Target, a DinB-like domain-containing protein from Deinococcus: MGIKARHLIGLAALGGLAWYLRDKNLTHVIARGALDFPASKQNPSQLLKALEDTQTQLSRKFRDLPDTPENRKQLGHILAIERWGTNRLKVFNGAEYHKDSSHEYYPADDATWEDLMNQFVETRLETIRVGQEALANGKDQKVEHNQLGPLSPAGWLKYLNYHAYLEATKFKKAEPVSTQEAQDSGSQTPGLQS

Starting binder, a nanobody: QVQLQESGGGLVQPGGSLRLSCAASGLTPGIFAMGWFRQAPGKEREFVAMIDLIDGDTDYADSVKGRFTISRDNGKNTVYLQMDSLKPEDTAVYYCAAVAFGDGDTDDGDLSISWGQGTQVTVSS

In silico complex, binder last:
């Protein structure tokens, strides 16, 4: 087998390339086993209730988080993925498939934390509405995920719910107030009030 | 990156038992599923068992149902594979896999799949 020079870089990691290609195939198998197949065991009411419960849980969590650029970026990411996936779910409901990606669905750069929290509630409500219809319409159909391969409506919904739930663990909390109060009382605040 | 350490492999007679362990370290809150795959010489890696770390649901390959049990340690990202009634055809390198969501916004919610180095299970009469 003849190998060109640019493939020699790949051949320096030949075990890595062959392993990588096997991993992509295994990624589809794992995604179906971890998402699509387990979701197929749940009835639609259970799956939709899980989406509602997660929305309530995360909305409460977001109210307690500090408004920082990092946290706004993280919530924007959660919104973008869910909007993208919910739009993909519409294919089960008769929309034409178009390969797109989540970066087309980011909220406005200047959205406030309150705007983003409201958008999350609206987005999840749309996911539930579209998802309920997709579960009824497309139980024998699958729609392509850009990485994970084809998923059923139930698999898509489980993916979106787990993505939001797990990505929500990555927010940054404020530092303890007692530490800040000790440092702030040593700062010049009383001298500035004069 | 999630890192995985398997243990518990070895040599056992047919009908015997082994318990494999896999400990995950790194960004633990991002893992939502862990499982076991195996690869016999000259064959493709095949699914054995998987556990959903969020809701506890389990799944098994038909060839191991009733003989193998996957479980997890509460509060830790450690999973176990209890293998009972072992047969010569169970001989393989067993690999742990962990499934998490990847970092950042570089891709469309891509999964990050981590694999252990593997542990040899040999069932020989």
């Amino acid at each position: 087998m003849g190998i060109k020079a640019r493939h020699l870089i790949g051949l320096a990691a030949l075990g890595g390339l062959a392993w990588y290609l096997r991993d992509k195939n295994l990624t589809h198998v794992i995604a179906r086993g971890a998402l699509d197949f387990p979701a197929s065991k749940q009835n639609p009411s259970q799956l939709l209730k899980a989406l509602e419960d997660t929305q309530t849980q995360l909305s409460r969590k977001f109210r307690d988080l500090p408004d920082t650029p990092e946290n706004r970026k993280q919530l924007g990411h959660i919104l973008a993925i869910e909007r993208w996936g919910t739009n993909r779910l519409k294919v089960f409901n008769g929309a034409e498939y178009h390969k797109d990606s989540s970066h087309e669905y980011y909220p406005a750069d200047d959205a406030t934390w309150e705007d983003l929290m409201n958008q999350f509630v609206e987005t999840r409500l749309e996911t539930i509405r579209v998802g309920q219809e997709a579960l009824a319409n497309g139980k024998d159909q699958k729609v392509e995920h850009n990485q994970l391969g084809p998923l059923s409506p139930a698999g898509w919904l489980k993916y979106l719910n787990y993505h939001a739930y797990l990505e929500a663990t990555k927010f940054k909390k404020a530092e303890p107030v007692s530490t800040q109060e000790a440092q702030d009382s040593g700062s010049q605040t009383p001298g500035l009030q004069s | 990156q999630v890192q995985l350490q398997e243990s518990g492999g070895g040599l056992v007679q047919p009908g015997g038992s082994l318990r494999l362990s896999c400990a995950a370290s790194g960004l633990t809150p991002g893992i939502f599923a862990m499982g076991w795959f195996r690869q016999a010489p000259g064959k493709e890696r095949e699914f054995v068992a998987m556990i959903d770390l969020i809701d506890g649901d389990t799944d098994y390959a038909d060839s191991v149902k009733g003989r193998f049990t996957i479980s997890r340690d509460n509060g830790k990202n450690t999973v176990y594979l209890q293998m009972d009634s072992l047969k010569p055809e169970d001989t393989a390198v067993y690999y742990c896999a962990a499934v998490a969501f990847g970092d950042g916004d570089t891709d469309d919610g891509d999964l990050s799949i981590s694999w252990g180095q593997g542990t040899q299970v040999t069932v020989s009469s």

The site is mostly helical. It includes a largely nonpolar stretch of the target from Leu26 to Phe37, an aromatic-rich face from Lys158 to Lys170, and polar patches around Ser102 and Gln147. Numbering is sequential along each chain, not by an antibody scheme. Every structure here, like every gain, loss or tie in binding, is computed rather than measured.

## Mutant 1

How would you rate p.Pro29Asp + p.Gly109Pro for predicted binding?

Result: Neutral, most likely. In CDR3, Pro109 keeps the backbone hydrogen bond to target Tyr159 and adds packing against Ile81 and His163, without evident benefit. CDR1 position 29 only grazes target Leu166 either way. The starting design stays.

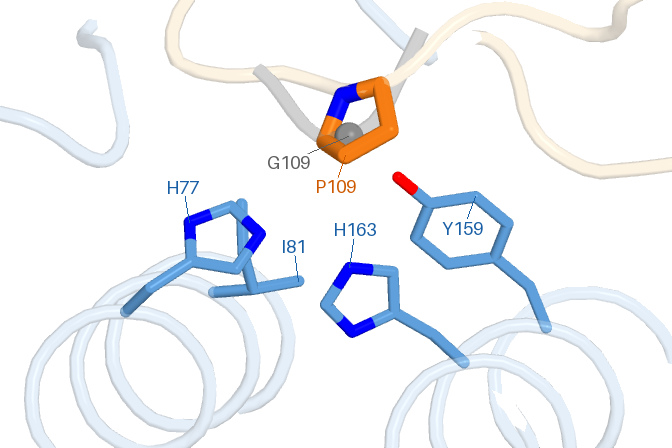
Binder p.Gly109Pro, old side chain gray and new orange, with target His77, Ile81, Tyr159 and His163 in blue. Here and below, any dashes link polar atoms that lie close in one sampled model; a bond that most other predictions lack is treated as absent in the text.

## Mutant 2

True or false: p.Ile54Asn + p.Val99Pro + p.Asp103Pro + p.Leu111Trp strengthens predicted binding.

Result: False; it gets far weaker, and no reliable pose emerges. Previously, binder Ile54 lay against target Tyr162 and Tyr165, Val99 against Ile30, and Leu111 against Leu148, while Asp103 brushed Lys170. Disturbing these nonpolar contacts may be costly, but no single substitution can be blamed.

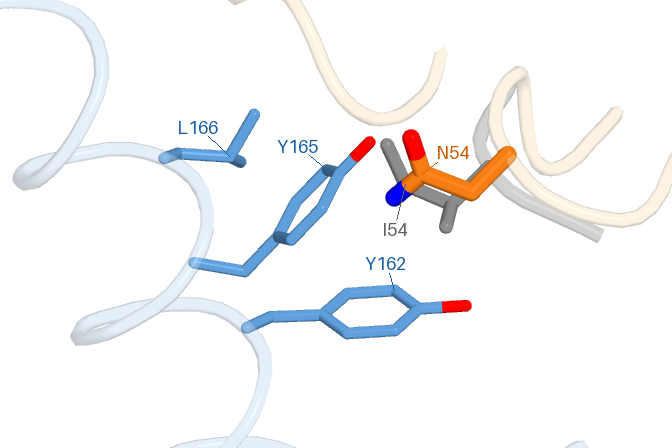
Binder p.Ile54Asn, overlaid on the earlier pose, with target Tyr162, Tyr165 and Leu166.

## Mutant 3

Does p.Gly30Asp + p.Ile113Leu hurt predicted binding?

Result: No, it helps. CDR1 Gly30 hardly reached target Leu166, whereas Asp30 forms a salt bridge with Lys170, despite nearby Glu167. CDR3 position 113 trades target Ile30 for Asp23, Leu26 and Thr27. The pose shifts, and binder Asp52 loses its salt bridge to Lys158. Both substitutions enter the best design so far.

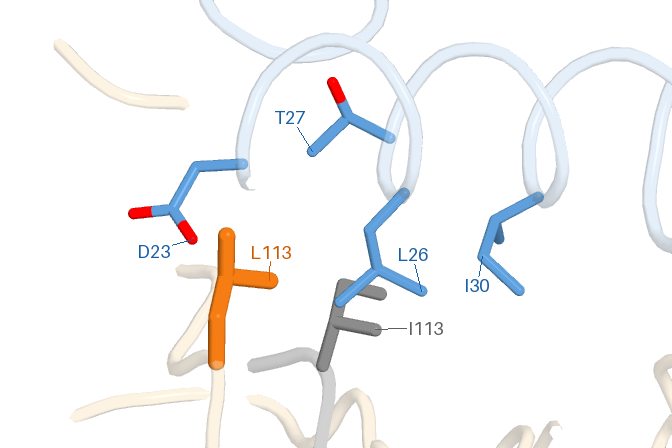
Binder p.Ile113Leu with target Asp23, Leu26, Thr27 and Ile30.

## Mutant 4

Would p.Pro29Ile + p.Asp55Asn + p.Val99Trp + p.Leu113Phe tighten or loosen the modelled grip?

Result: Loosen it greatly, leaving no trustworthy pose. Asn55 lacks the charge that paired binder Asp55 with target Lys158. Aromatic rings at binder positions 99 and 113 may also crowd the helix bearing Leu26, where smaller side chains fitted. These possible causes cannot be separated.

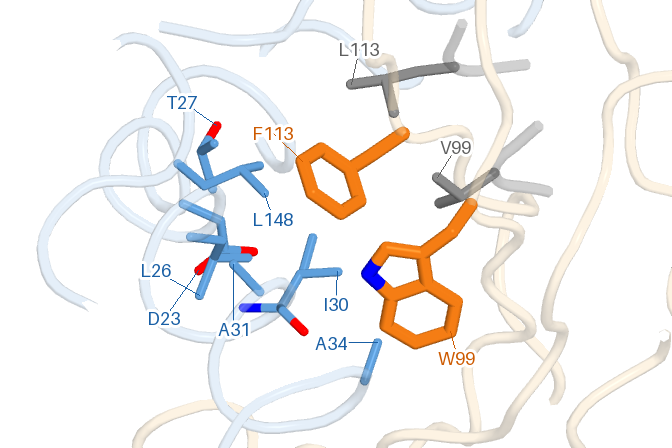
Binder p.Leu113Phe + p.Val99Trp with target residues including Leu26, Thr27 and Ile30.

## Mutant 5

Is p.Leu113Ile expected to make the binder stick better?

Result: No, predicted binding is much worse. Restoring isoleucine gives up target Asp23 and Leu26, keeps Thr27 and regains Ile30. Binder Phe32 and Met50 also lose contacts along that helix, although the Asp52 salt bridge returns. In this background, leucine's shape seems to seat the binder better, and it stays.

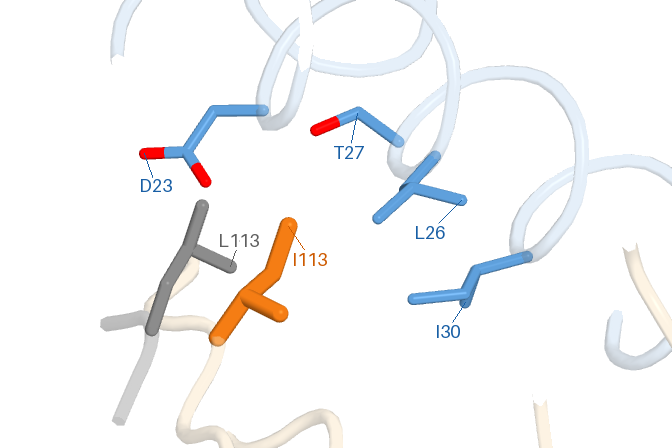
Binder p.Leu113Ile with target Asp23, Leu26, Thr27 and Ile30.

## Mutant 6

How would you rate p.Pro29Asp + p.Thr106Pro + p.Leu111Val + p.Leu113Ile for predicted binding?

Result: Beneficial, most likely. In CDR3, Pro106 makes a backbone hydrogen bond to target Ser102, which threonine only skimmed. Val111 keeps target Leu148 and exchanges Gln147 for Tyr159, while Asp29 remains peripheral. Ile113 again meets Thr27 and Ile30, so its earlier penalty is apparently offset or depends on context, perhaps on CDR3's shape. All four carry forward.

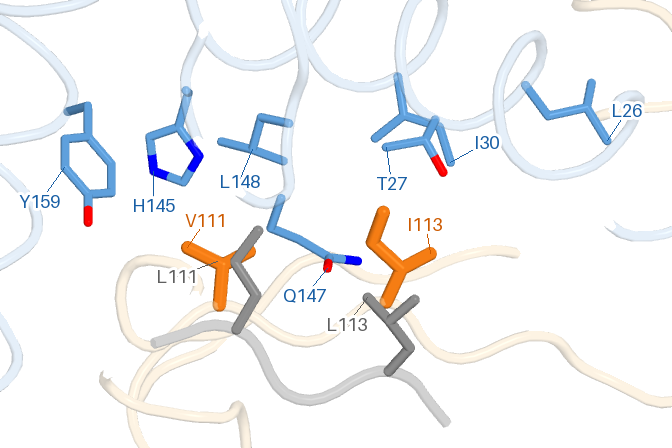
Binder p.Leu111Val + p.Leu113Ile with target residues including Thr27, Ile30, Leu148 and Tyr159.

## Mutant 7

True or false: p.Ile54Leu strengthens predicted binding.

Result: False; it is essentially unchanged. In CDR2, leucine retains isoleucine's packing against target Tyr162 and Leu166 and adds Tyr165. Binder Asp52 also regains its salt bridge to Lys158. This patch seems to accept either nonpolar shape, and Ile54 stays.

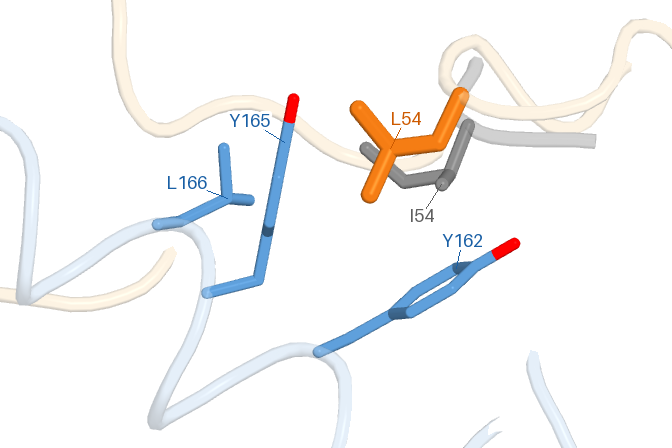
Binder p.Ile54Leu with target Tyr162, Tyr165 and Leu166.

## Mutant 8

Does p.Asp29Trp + p.Asp110Lys hurt predicted binding?

Result: Yes, badly. CDR3 Asp110 hydrogen-bonded to target His77 and His163 and rested against Ile81, whereas Lys110 touches only Gln147. Losing the histidine bonds plausibly outweighs relieving repulsion from target Glu167. Binder Trp29, newly against Thr169 and Lys170, could share the blame.

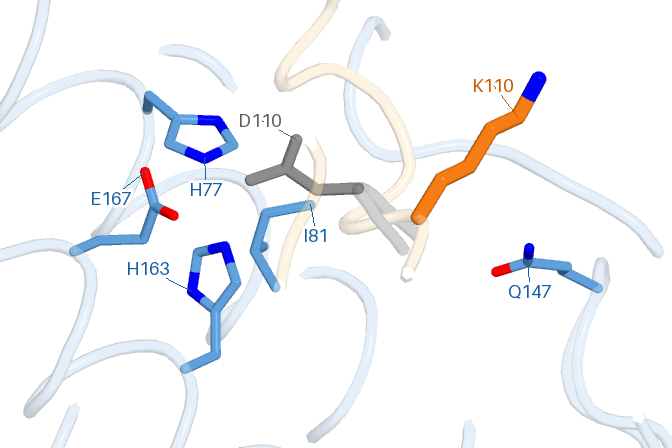
Binder p.Asp110Lys with target His77, Ile81, Gln147, His163 and Glu167.

## Mutant 9

Would p.Phe32Asn tighten or loosen the modelled grip?

Result: Loosen it greatly. CDR1 Phe32 spans target Leu35 and Tyr162, linking the site's two main helical faces. Smaller, polar asparagine reaches only Tyr162. As the sole substitution, it suggests that this spot needs a large hydrophobic side chain.

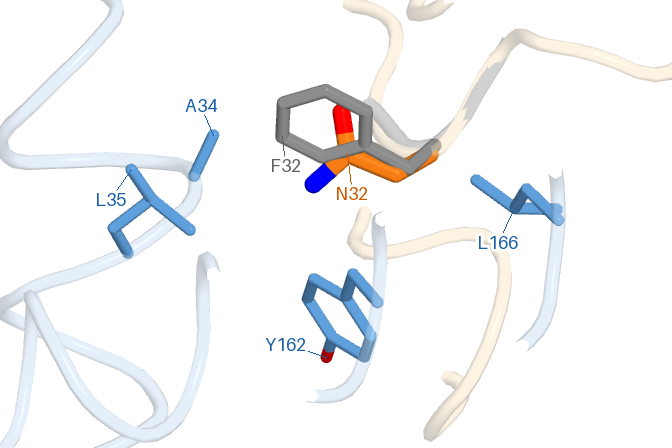
Binder p.Phe32Asn with target Ala34, Leu35, Tyr162 and Leu166.

## Mutant 10

Is p.Asp29Val + p.Met50Glu expected to make the binder stick better?

Result: No, predicted binding is worse. CDR2 Met50 covers target Ile30, Gly33 and Ala34, while Glu50 keeps only Gly33. A charge probably suits this nonpolar surface poorly. Binder position 29 still just grazes Leu166, making it the less likely cause.

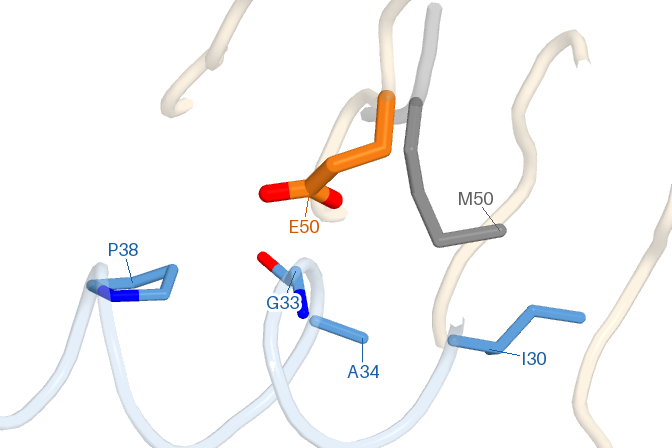
Binder p.Met50Glu with target Ile30, Gly33, Ala34 and Pro38.

## Mutant 11

How would you rate p.Asp107Val for predicted binding?

Result: Neutral, most likely. Valine gives up this CDR3 aspartate's hydrogen bonds to target Ser101 and His103, but preserves packing against Ser101 and a backbone bond to Asn146. The side-chain bonds appear dispensable, perhaps because water competes for them. Asp107 stays.

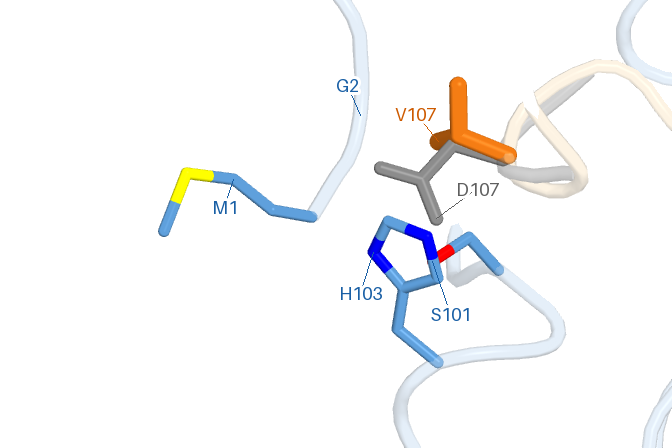
Binder p.Asp107Val with target Met1, Gly2, Ser101 and His103.

## Mutant 12

True or false: p.Asp29Phe + p.Asp108Glu + p.Gly109Ser + p.Ile113Phe strengthens predicted binding.

Result: False; it gets far weaker. Binder Phe29 reaches target Lys170, Glu108 gains a backbone bond to Ser102, and Ser109 adds Trp84 and Gln147 to its Tyr159 contact. Phe113, however, keeps Thr27 but loses Ile30. Its ring may fit poorly, though these contacts do not clearly explain so large a drop.

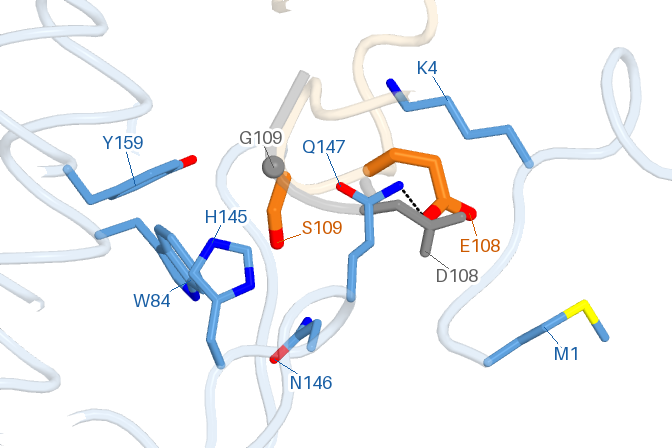
Binder p.Gly109Ser + p.Asp108Glu with target residues including Trp84, Asn146, Gln147 and Tyr159.

## Mutant 13

Does p.Asp52Tyr + p.Asp55Leu + p.Pro106His + p.Asp107Asn hurt predicted binding?

Result: Yes, badly. Both CDR2 aspartates hydrogen-bonded to target Tyr162, and Asp55 paired with Lys158. Their replacements still touch Tyr162 but lose those bonds, with Tyr52 bonding to the Ala34 backbone instead. Binder His106 and Asn107 make backbone bonds to Ser102. The pose shifts, and losing the acidic pair is a plausible but unisolated cause.

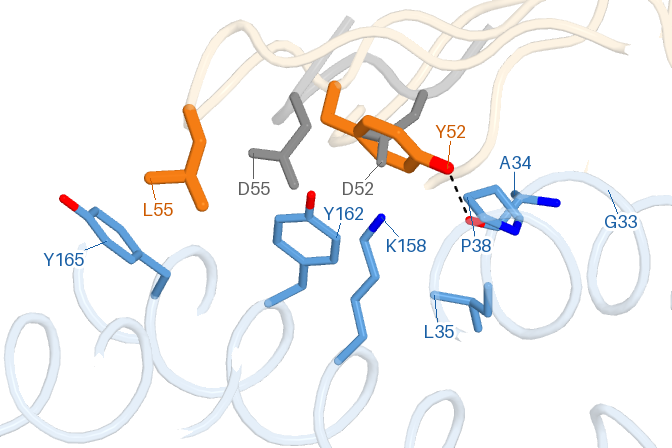
Binder p.Asp52Tyr + p.Asp55Leu with target residues including Ala34, Lys158, Tyr162 and Tyr165.

## Mutant 14

Would p.Asp30Ala + p.Met50Lys + p.Phe101Asn + p.Asp108Gln tighten or loosen the modelled grip?

Result: Loosen it. Binder Ala30 forfeits the salt bridge to target Lys170, and Lys50 leaves Ile30 and Gly33. In CDR3, Asn101 loses phenylalanine's packing against Tyr159 and Tyr162. The pose shifts, and new hydrogen bonds from binder positions 50, 101 and 108 to target Asp36, Glu167 and Asn146, respectively, apparently fail to compensate.

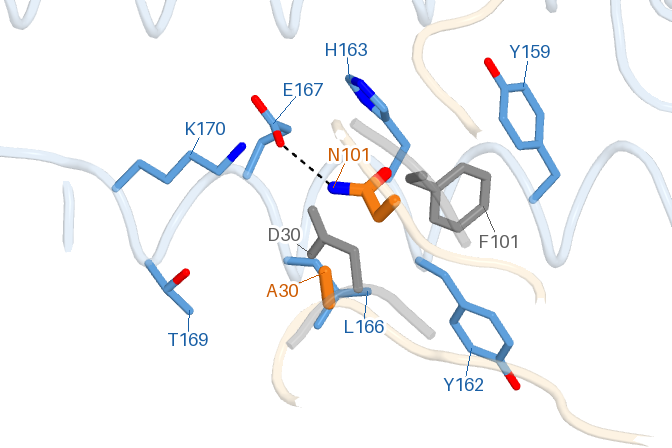
Binder p.Phe101Asn + p.Asp30Ala with target residues including Tyr159, Tyr162, Glu167 and Lys170.

## Mutant 15

Is p.Gly104Pro expected to make the binder stick better?

Result: Yes, predicted binding improves. Neither residue touches the target consistently, so the effect is probably indirect, with proline restricting a flexible CDR3. Binder Asp103 gains a hydrogen bond to target Gln147, while Asp107 leaves Ser101 and takes over backbone bonding to Ser102 from Pro106. The substitution is kept.

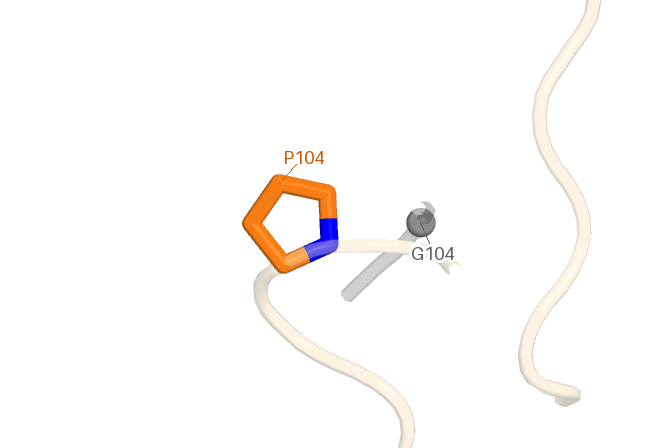
Binder p.Gly104Pro, with the old binder overlaid on the new pose and no target residue near enough to draw.

## What this target wants

Mutant 15 is the best design overall, with a confidently modelled interface and far better predicted binding than the start. Its net changes are p.Pro29Asp + p.Gly30Asp + p.Gly104Pro + p.Thr106Pro + p.Leu111Val.

Final binder: QVQLQESGGGLVQPGGSLRLSCAASGLTDDIFAMGWFRQAPGKEREFVAMIDLIDGDTDYADSVKGRFTISRDNGKNTVYLQMDSLKPEDTAVYYCAAVAFGDPDPDDGDVSISWGQGTQVTVSS

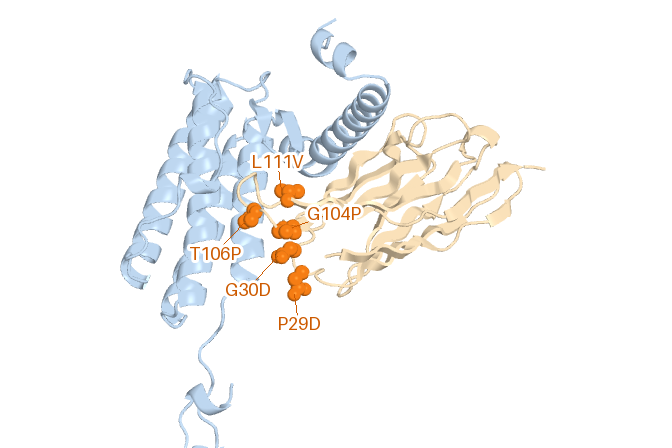
The final complex, target pale blue and binder pale orange, with side chains that differ from the start as orange spheres.

The predictions favor hydrophobic side chains across the target's helices. Binder Phe32 against Leu35 and Tyr162 has the clearest support. Phe101 and an isoleucine or leucine at 54 also cover the Tyr162 face, while Met50, Ile113 and framework Phe37 and Trp115 surround target Ile30.

Around this core, they favor binder aspartates with specific partners: Asp30 with Lys170, Asp52 with Tyr162, Asp55 with Lys158 and Tyr162, and Asp110 with His77 and His163. This evidence comes from combined substitutions. CDR3 appears to benefit from proline at 104, and possibly from Pro106 and Val111, while position 107 tolerates valine.

The predictions argue against a small polar residue at binder position 32 and, less directly, against charge at 50, aromatic bulk at 113 and removal of the paired aspartates. Choose between leucine and isoleucine at 113 in the context of the whole loop, and do not assume that extra contacts mean tighter predicted binding.